# Designing a minibinder against a bacterial MPN domain-containing protein

The target is a bacterial MPN domain-containing protein.

Target sequence: MQTQLKELKVVPTGNTFESVKIMSSKNAETVIRQFYFEDIDIYESCFILLLNRANRTVGYAKISQGGVACTVVDTKIIMKYAVDTLASAIILAHNHPSGELRPSAEDKHLTNRVAEAAKILEVTLMDHIIITSDGYTSMADEGLINV

Starting binder sequence: MTLEEALRRIEEAADEAERNGDEAQFERRFDELVEQFGEELGDYDGLKEKYRAINRLYRRLKRRFQ

A model of the two together, with the target as the first chain:
Amino acid sequence: MQTQLKELKVVPTGNTFESVKIMSSKNAETVIRQFYFEDIDIYESCFILLLNRANRTVGYAKISQGGVACTVVDTKIIMKYAVDTLASAIILAHNHPSGELRPSAEDKHLTNRVAEAAKILEVTLMDHIIITSDGYTSMADEGLINV
Amino acid sequence: MTLEEALRRIEEAADEAERNGDEAQFERRFDELVEQFGEELGDYDGLKEKYRAINRLYRRLKRRFQ
């Protein structure tokens, strides 16, 4: 079998939402909630929201789905979207189907790893939003993002 | 608009909504003011700090409706 050199490119999907500026965790949560449907109480899904230099949304991606709260999100997968879009800032989000708003130890470890990787790439991790059907928690508001 | 002016306007919106007994009015005005601040921002330095300051004020003001 002969391996071929392939040309690669990045293309967006056809799914869209209105682009907005993000200056608060409230309006970040409002945007992020649009990514969830009836399944917010069923599946844990993790999203990245991508922002330009003016904190305007330029893209979003689902970076994981499935399982009980043990989904491990690879930092390379998270950061590839920031690099592909040349984002200046990102917001992480995931839901807790149980309704628990408190970040887990795993959530805190992931957030710290992403904040460090983003810093190297000159990307700001603005926040990590935990969302439930009834509310949300901002890890930035809780003082859990120290980079 | 400066961060200080944005925070003042947000607080004024909460004051007016509280006088009307209308938390939904505060929510709408907050969203409008945040959008306006984002559009009028001429200095992109300190966006993380501005984000955090707005969040702290919002959470404090929301307690006035509970």
């Amino acid at each position: 079998m002969q391996t071929q050199l392939k040309e690669l490119k990045v293309v967006p999907t056809g799914n869209t939402f209105e682009s907005v500026k993000i200056m608060s965790s409230k309006n970040a949560e409002t945007v992020i909630r649009q990514f969830y449907f009836e399944d917010i109480d069923i599946y844990e899904s993790c999203f990245i929201l991508l922002l330009n230099r003016a904190n305007r949304t330029v893209g979003y991606a689902k970076i994981s789905q499935g399982g009980v709260a043990c989904t491990v999100v690879d930092t390379k997968i998270i950061m590839k979207y920031a690099v592909d879009t040349l984002a200046s800032a990102i917001i992480l989000a995931h839901n807790h189907p149980s309704g628990e708003l408190r970040p887990s130890a795993e959530d805190k470890h992931l957030t710290n790893r992403v904040a460090e990787a983003a810093k190297i790439l000159e990307v700001t991790l603005m926040d990590h939003i935990i969302i439930t059907s009834d509310g949300y928690t901002s890890m930035a508001d809780e003082g859990l993002i120290n980079v | 608009m400066t961060l200080e002016e944005a925070l003042r306007r947000i607080e004024e919106a909460a004051d007016e909504a509280e006088r009307n007994g209308d938390e939904a009015q505060f929510e709408r005005r907050f969203d409008e003011l945040v959008e306006q601040f984002g559009e009028e921002l001429g200095d992109y330095d300190g966006l993380k700090e501005k984000y955090r300051a707005i969040n702290r004020l919002y959470r404090r003001l929301k307690r006035r409706f509970q």

All structures and outcomes here come from computational predictions of the binding interface, not from measurements.

## 1. What does R29L/G38A/N55D do to the starting binder?

Computed binding goes down sharply, and the starting binder remains the baseline. There, binder Asn55 hydrogen-bonds to target Ser25 and Asp141, the backbone of binder Gly38 bonds to target Lys21, and binder Arg29 has no lasting contact. The mutant cannot be placed reliably on the target. One possible cause is that aspartate brings a negative charge up against the target's Asp141.

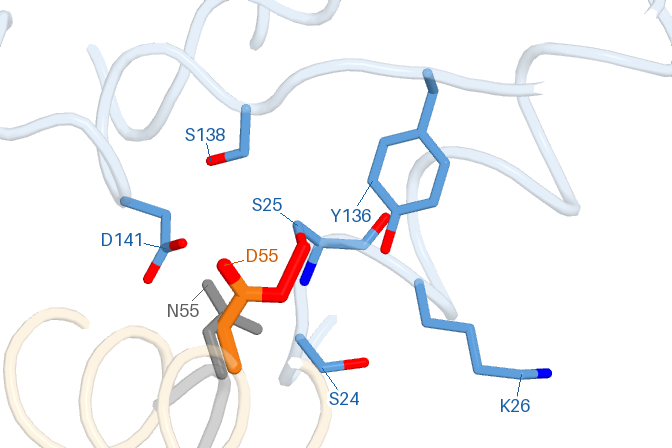
N55D, with the old side chain in gray, the new one in orange and target residues, including Ser25 and Asp141, in blue. In every panel, a dashed line is a polar contact in that particular model; the description keeps to bonds found in a majority of the models.

## 2. How does G38A/N55D fare on its own?

The modelled interface deteriorates, though less severely, and the baseline stays. Placement is again uncertain. Unlike asparagine, a charged aspartate side chain cannot donate a hydrogen bond, which may upset the network around target Ser25 and Asp141. Comparison with design 1 suggests that R29L does additional harm, which the contacts do not explain.

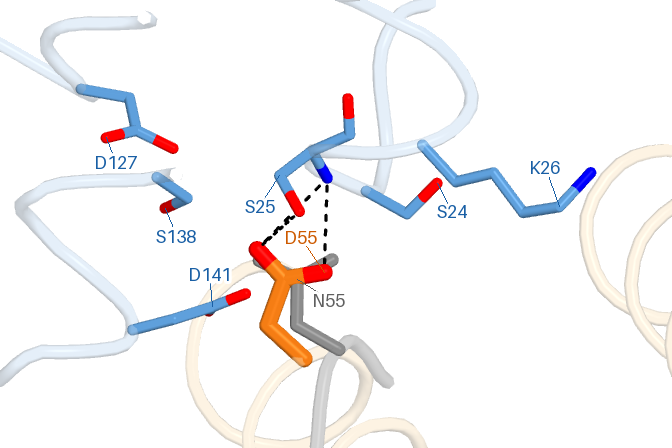
N55D beside target Ser24, Ser25, Asp127 and Asp141.

## 3. What happens with G38F/K48V/Y51W?

Computed binding falls far below the baseline, with no dependable model of the complex. In the baseline, binder Tyr51 on helix 3 lies against target Ile22 through Ser25 and Met126, and hydrogen-bonds to target Asp127. Nearby, binder Lys48 rests on target Thr124 and Met126. Tryptophan is bulkier than tyrosine and lacks its hydroxyl, so it may fit poorly, although phenylalanine in place of binder Gly38 could also crowd the interface.

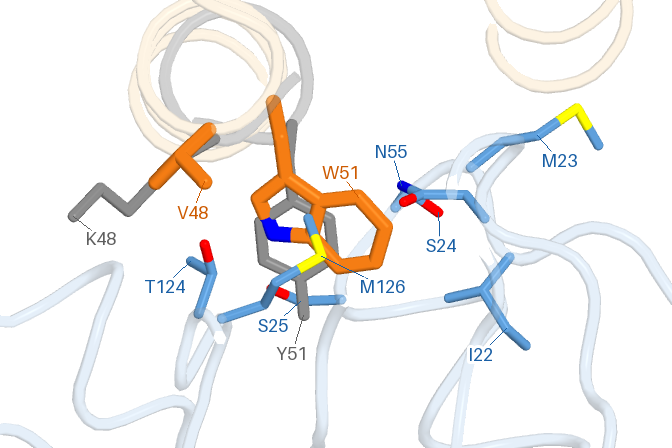
Y51W and K48V near target Met23, Ser24, Thr124 and Met126.

## 4. What is the effect of L47H/R52A/N55R?

The modelled interface deteriorates badly, and the design is dropped. The baseline's Leu47 touches target Met23 and Asn55, its Arg52 hydrogen-bonds to the backbone of target Ile145, and its own Asn55 links target Ser25 and Asp141. The mutations thus alter both hydrophobic and polar parts of helix 3. With no trustworthy arrangement predicted, their effects cannot be separated.

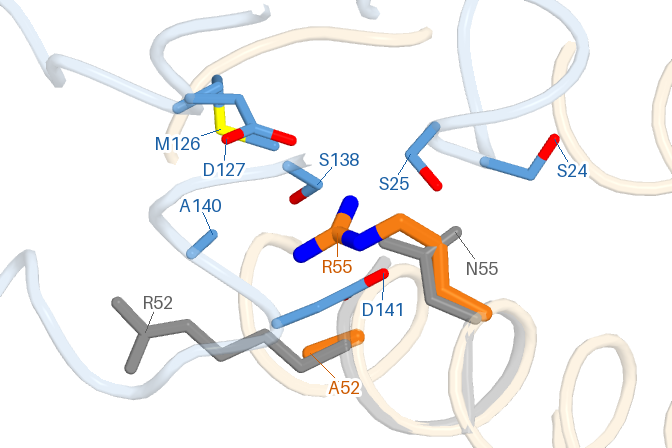
N55R and R52A, laid onto the baseline's position, near target Ser25, Ala140 and Asp141.

## 5. Where does I54M/N55K/Y58D lead?

It takes computed binding steeply down and is not kept. In the baseline, binder Ile54 only grazes target Met23 and Ser24, while binder Tyr58 lies against target Lys26. The mutant's contacts are uncertain. Lysine near target Asp141 and aspartate near target Lys26 look complementary in charge, but that may not make up for losing a short amide's hydrogen bonds and an aromatic ring's packing.

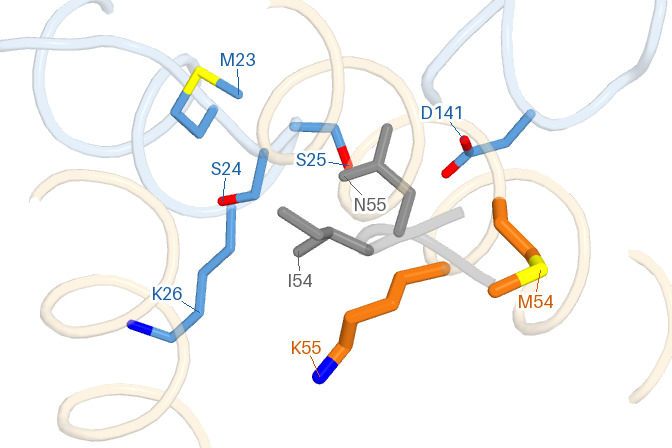
N55K and I54M, superimposed on the baseline's position, beside target Met23, Ser25 and Asp141.

## 6. How does the binder respond to E39W/Y51N?

Computed binding goes far down, and neither mutation is retained. Tryptophan cannot make the salt bridge that binder Glu39, on helix 2, forms with target Arg56. Asparagine is probably too small to cover target Met23 and Met126 and reach target Asp127 as binder Tyr51 does. Either loss could explain why the prediction settles on no clear complex.

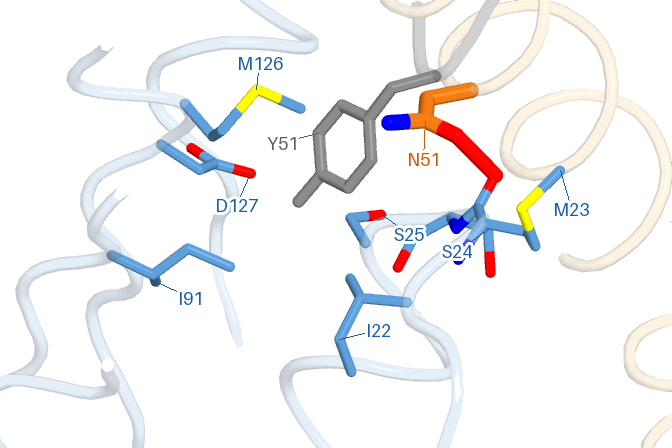
Y51N among target Ile22, Met23, Met126 and Asp127.

## 7. What comes of N20A/L41D?

The modelled interface improves, and this design becomes the baseline. Binder position 20, in helix 1, has no persistent target contact before or after. In the binder's loop, Leu41 has none either, whereas Asp41 just brushes target Lys21. A negative charge near that lysine may help, as may alanine's preference for helices, but so faint a contact does not establish the cause.

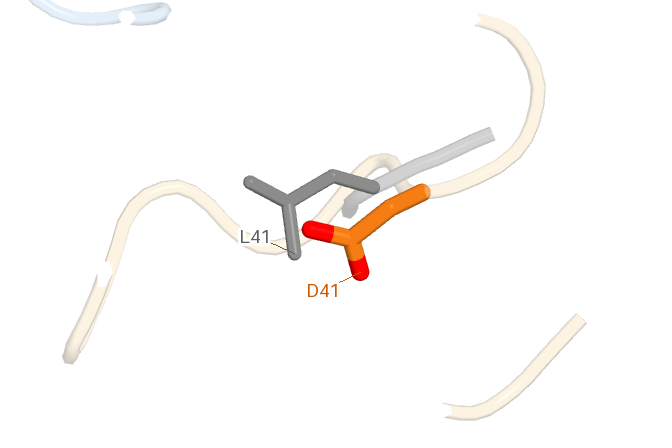
L41D, with no target residue close enough to be drawn.

## 8. What does E27D/G46N/K48Q change?

Computed binding goes up, and all three mutations carry forward. Binder Asp27 still touches target Lys26 but lacks the glutamate's salt bridge. Binder Gln48 stays against target Thr124 and Met126 but gives up the lysine's hydrogen bond to the backbone of target Val147. Binder loop position 46 makes no regular contact either way. The contacts leave the gain unexplained, though both lost bonds appear dispensable.

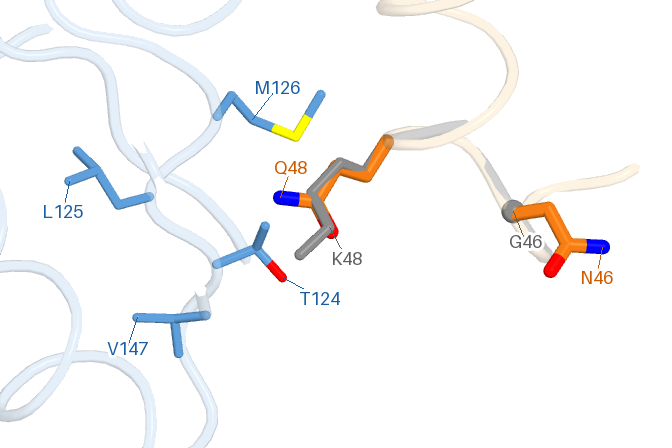
K48Q and G46N with target Thr124, Leu125, Met126 and Val147.

## 9. How does G38A/L57A compare with the baseline?

Computed binding is essentially unchanged, so the baseline stands. Binder Ala38 keeps the backbone hydrogen bond to target Lys21 and adds packing against that residue, while binder position 57 remains out of steady contact. Alanine therefore seems tolerated at position 38, making N55D the likelier source of the decline in design 2.

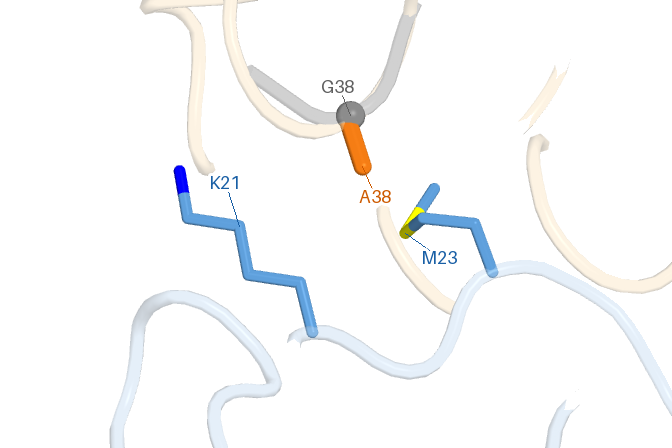
G38A next to target Lys21 and Met23.

## 10. What follows from R8E/Q48V/R59A?

The modelled interface deteriorates, and the mutations are discarded. The baseline's Arg59 leans on target Asp141 and hydrogen-bonds to its backbone, and alanine does neither. Binder Val48 keeps target Met126 but trades target Thr124 for Val147. Binder position 8 has no stable contact in either form. Losing the arginine's reach is a plausible cause, though the shift at position 48 may contribute.

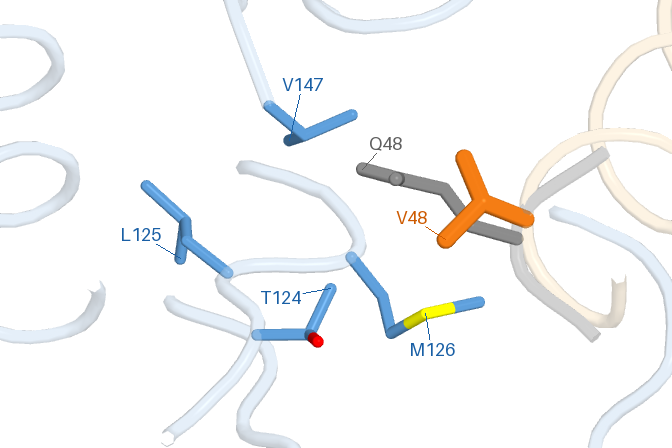
Q48V beside target Thr124, Met126 and Val147.

## 11. What happens under K50E/Y58F/R59F?

Computed binding drops a long way, leaving the baseline in place. Before mutation, binder Lys50, Tyr58 and Arg59 rest on target Met23, Lys26 and Asp141 respectively, and afterwards the binder's position is in doubt. The design removes positive charge from a helix that faces target Asp127 and Asp141, which may be unfavorable. The cost of losing the tyrosine hydroxyl cannot be judged separately.

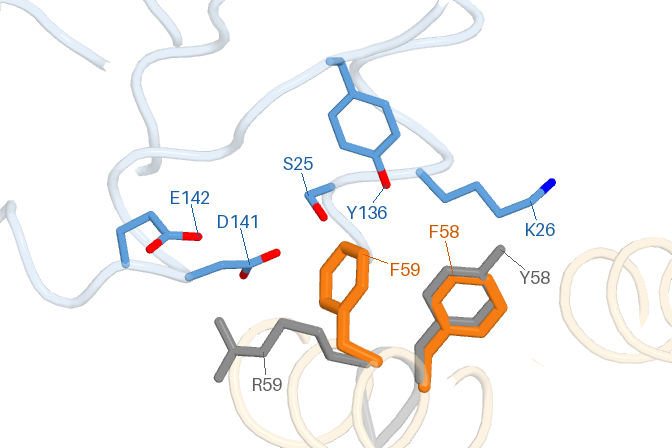
R59F and Y58F, overlaid on the baseline's position, near target Lys26, Asp141 and Glu142.

## 12. What is the result of L3F/G38A/G42E?

Computed binding goes up, making this the new baseline. Binder Ala38 retains its backbone bond to target Lys21 and packs against both that residue and target Met23, while binder Phe37 largely withdraws from the methionine. Binder positions 3 and 42 show no consistent contact before or after. The added methyl group may improve packing, but G38A brings no gain in design 9, so its companions may matter indirectly.

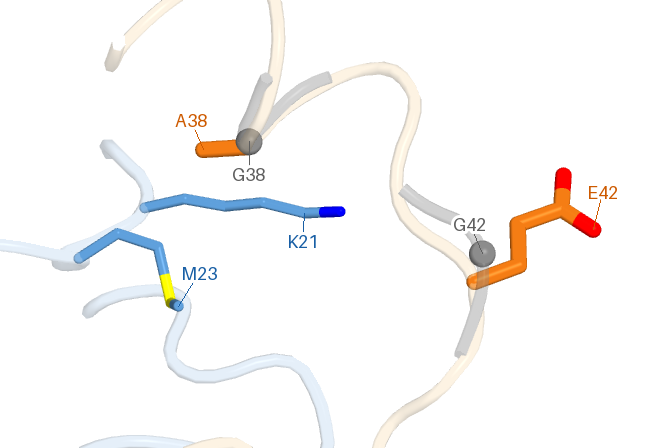
G38A and G42E with target Lys21 and Met23.

## 13. How does F30L/Q48Y/R59H turn out?

The modelled interface deteriorates, and the design is set aside. Binder Phe30 covers target Ser24 and Lys26, whereas leucine hardly reaches the lysine. Binder Tyr48, like valine earlier, exchanges target Thr124 for Val147. Binder His59 hydrogen-bonds to target Asp141 without the arginine's packing, and binder Arg52 moves its bond from the backbone of target Ile145 to that of Ala140. Reduced packing may explain the decline, but no single mutation is isolated.

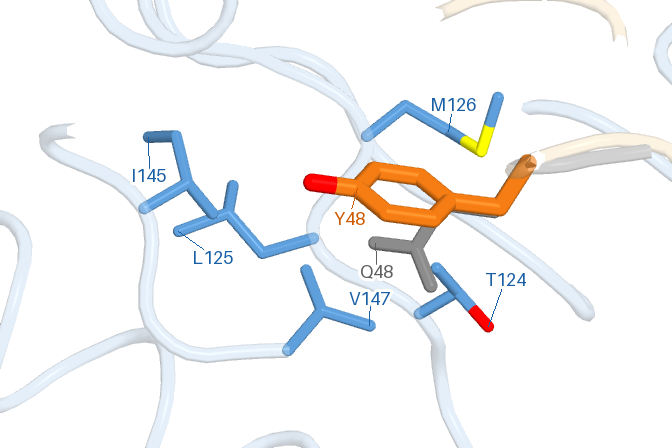
Q48Y near target Thr124, Met126, Ile145 and Val147.

## 14. What does E39T/K50D do?

It sends computed binding sharply down and is not adopted. Binder Thr39 loses the salt bridge to target Arg56. Binder Asp50 only skims target Met23, where lysine's long chain lay, and binder Ala38 loses that methionine too. New links, from binder Asp41 to target Lys21 and from binder Arg59 to target Glu142, apparently do not compensate. Both the missing charge pair and the thinner hydrophobic cover are plausible causes.

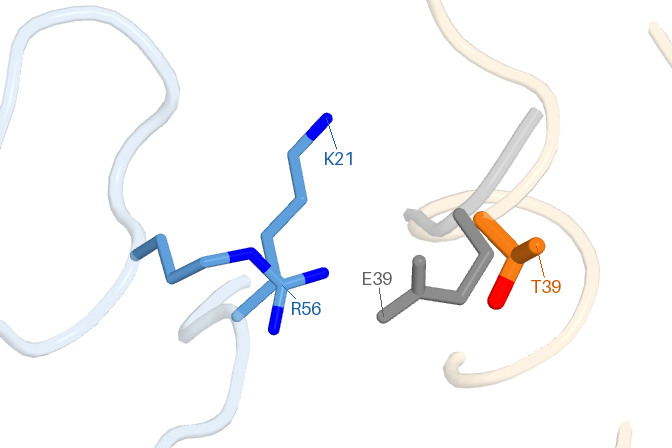
E39T with target Lys21 and Arg56.

## 15. What about E39L/Y44W/Y51T?

The modelled interface deteriorates greatly, with no reliable placement, and the baseline holds. Leucine cannot pair with target Arg56 as binder Glu39 does, and tryptophan enlarges the binder's loop residue Tyr44, which sits on target Arg53 and Ala54. Threonine keeps a hydroxyl at binder position 51, but probably holds it too close to the backbone to reach target Asp127.

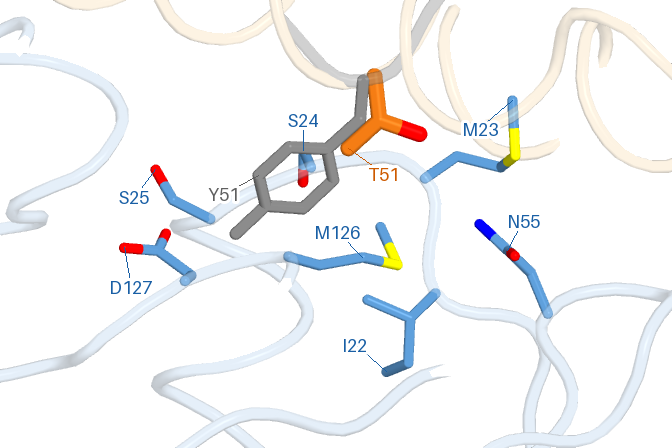
Y51T among target Met23, Ser25, Met126 and Asp127.

## 16. How does F37V/K50Q/R52A affect the complex?

Computed binding goes down steeply, so none of these is kept. Binder Ala52 loses the hydrogen bond to the backbone of target Ile145. Around target Met23, binder Val37 and Phe3 gain contact, but binder Gln50 scarcely touches it and binder Leu47 lets go. The salt bridge from binder Glu39 to target Arg56 also disappears, as does the contact of binder Gln48 with target Thr124. Such scattered losses suggest a shift across the interface.

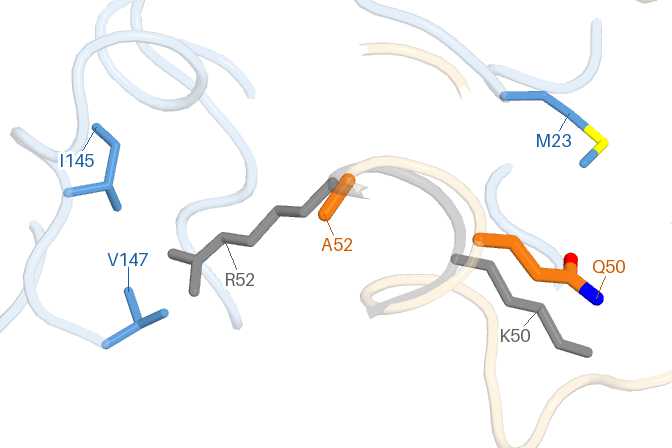
K50Q and R52A with target Met23, Ile145 and Val147.

## 17. What does Q48L/Y51L/I54M bring?

Computed binding ends up far below the baseline, which is retained. The mutant's contacts cannot be read with confidence. Leucine might suit target Met126, which binder Gln48 and Tyr51 both touch, but it lacks the tyrosine's flat ring and cannot hydrogen-bond to target Asp127. The baseline's Ile54 makes only glancing contact, so Y51L is the likeliest cause, although unproven.

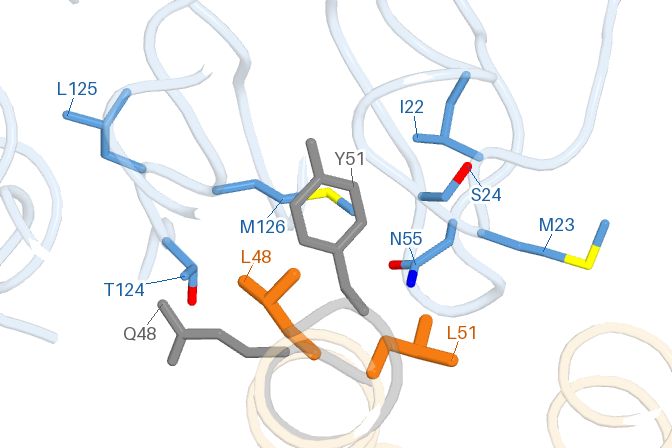
Y51L and Q48L beside target Met23, Ser24, Thr124 and Met126.

## 18. What is the effect of Y51N/R52I?

The modelled interface deteriorates severely, and the baseline is unchanged. No convincing complex emerges. Asparagine removes the binder's ring from target Met23 and Met126, and isoleucine's side chain cannot bond to the backbone of target Ile145 as arginine's does. Losing these neighboring supports together probably loosens the hold of helix 3.

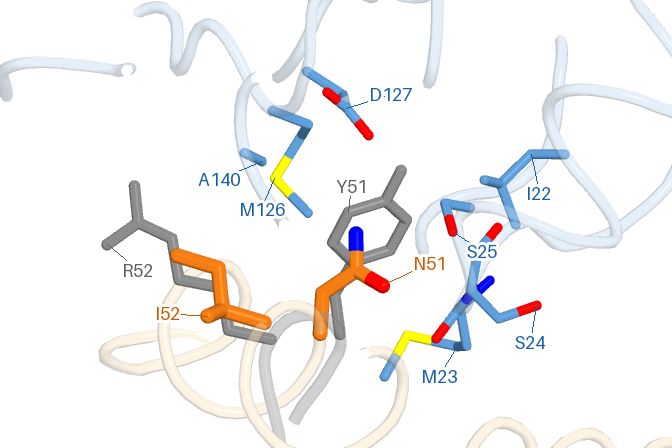
Y51N and R52I near target Met23, Met126, Asp127 and Ala140.

## Which design comes out on top?

Design 12 is the best overall. It carries L3F/N20A/E27D/G38A/L41D/G42E/G46N/K48Q, its interface is predicted with confidence, and its computed binding is far above that of the starting binder.

Final sequence: MTFEEALRRIEEAADEAERAGDEAQFDRRFDELVEQFAEEDEDYDNLQEKYRAINRLYRRLKRRFQ

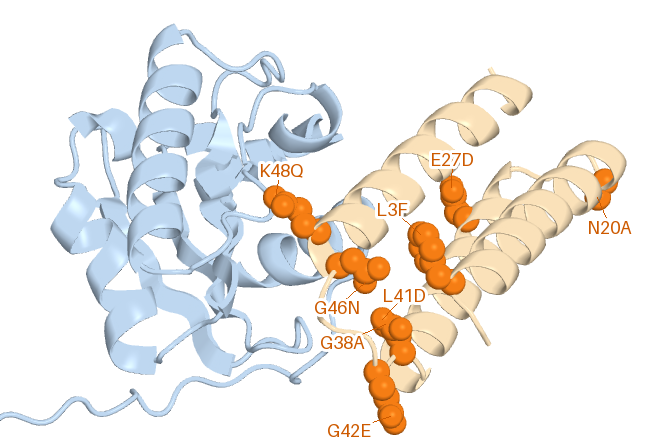
The whole final complex, with the target in pale blue, the binder in pale orange and side chains that differ from the start as orange spheres.

## What does this target want from a binder?

On binder helix 3, the predictions favor Tyr51, whose ring spans target Met23 and Met126 while it bonds to target Asp127, and Asn55, a short neutral amide linking target Ser25 and Asp141. Every design replacing either loses computed binding, though always alongside other mutations. They also favor long hydrogen-bond donors, binder Arg52 and Arg59, for the target backbone at Ile145 and Asp141, and binder Gln48 against target Thr124 and Met126.

On helix 2, the preferred models pair acidic binder Glu39 and Asp31 with target Arg56 and Lys26 respectively, and aromatic binder Phe30 joins Tyr58 of helix 3 against that lysine. Binder Val34, Ala38, Leu47 and the long chain of Lys50 supply nonpolar cover for target Met23.

The predictions argue against charged residues at binder position 55, larger or smaller substitutes for Tyr51, acids at position 50, and giving up Glu39 or either arginine. The computed gains come from designs that leave these residues intact and change positions at the edge of the interface or away from it.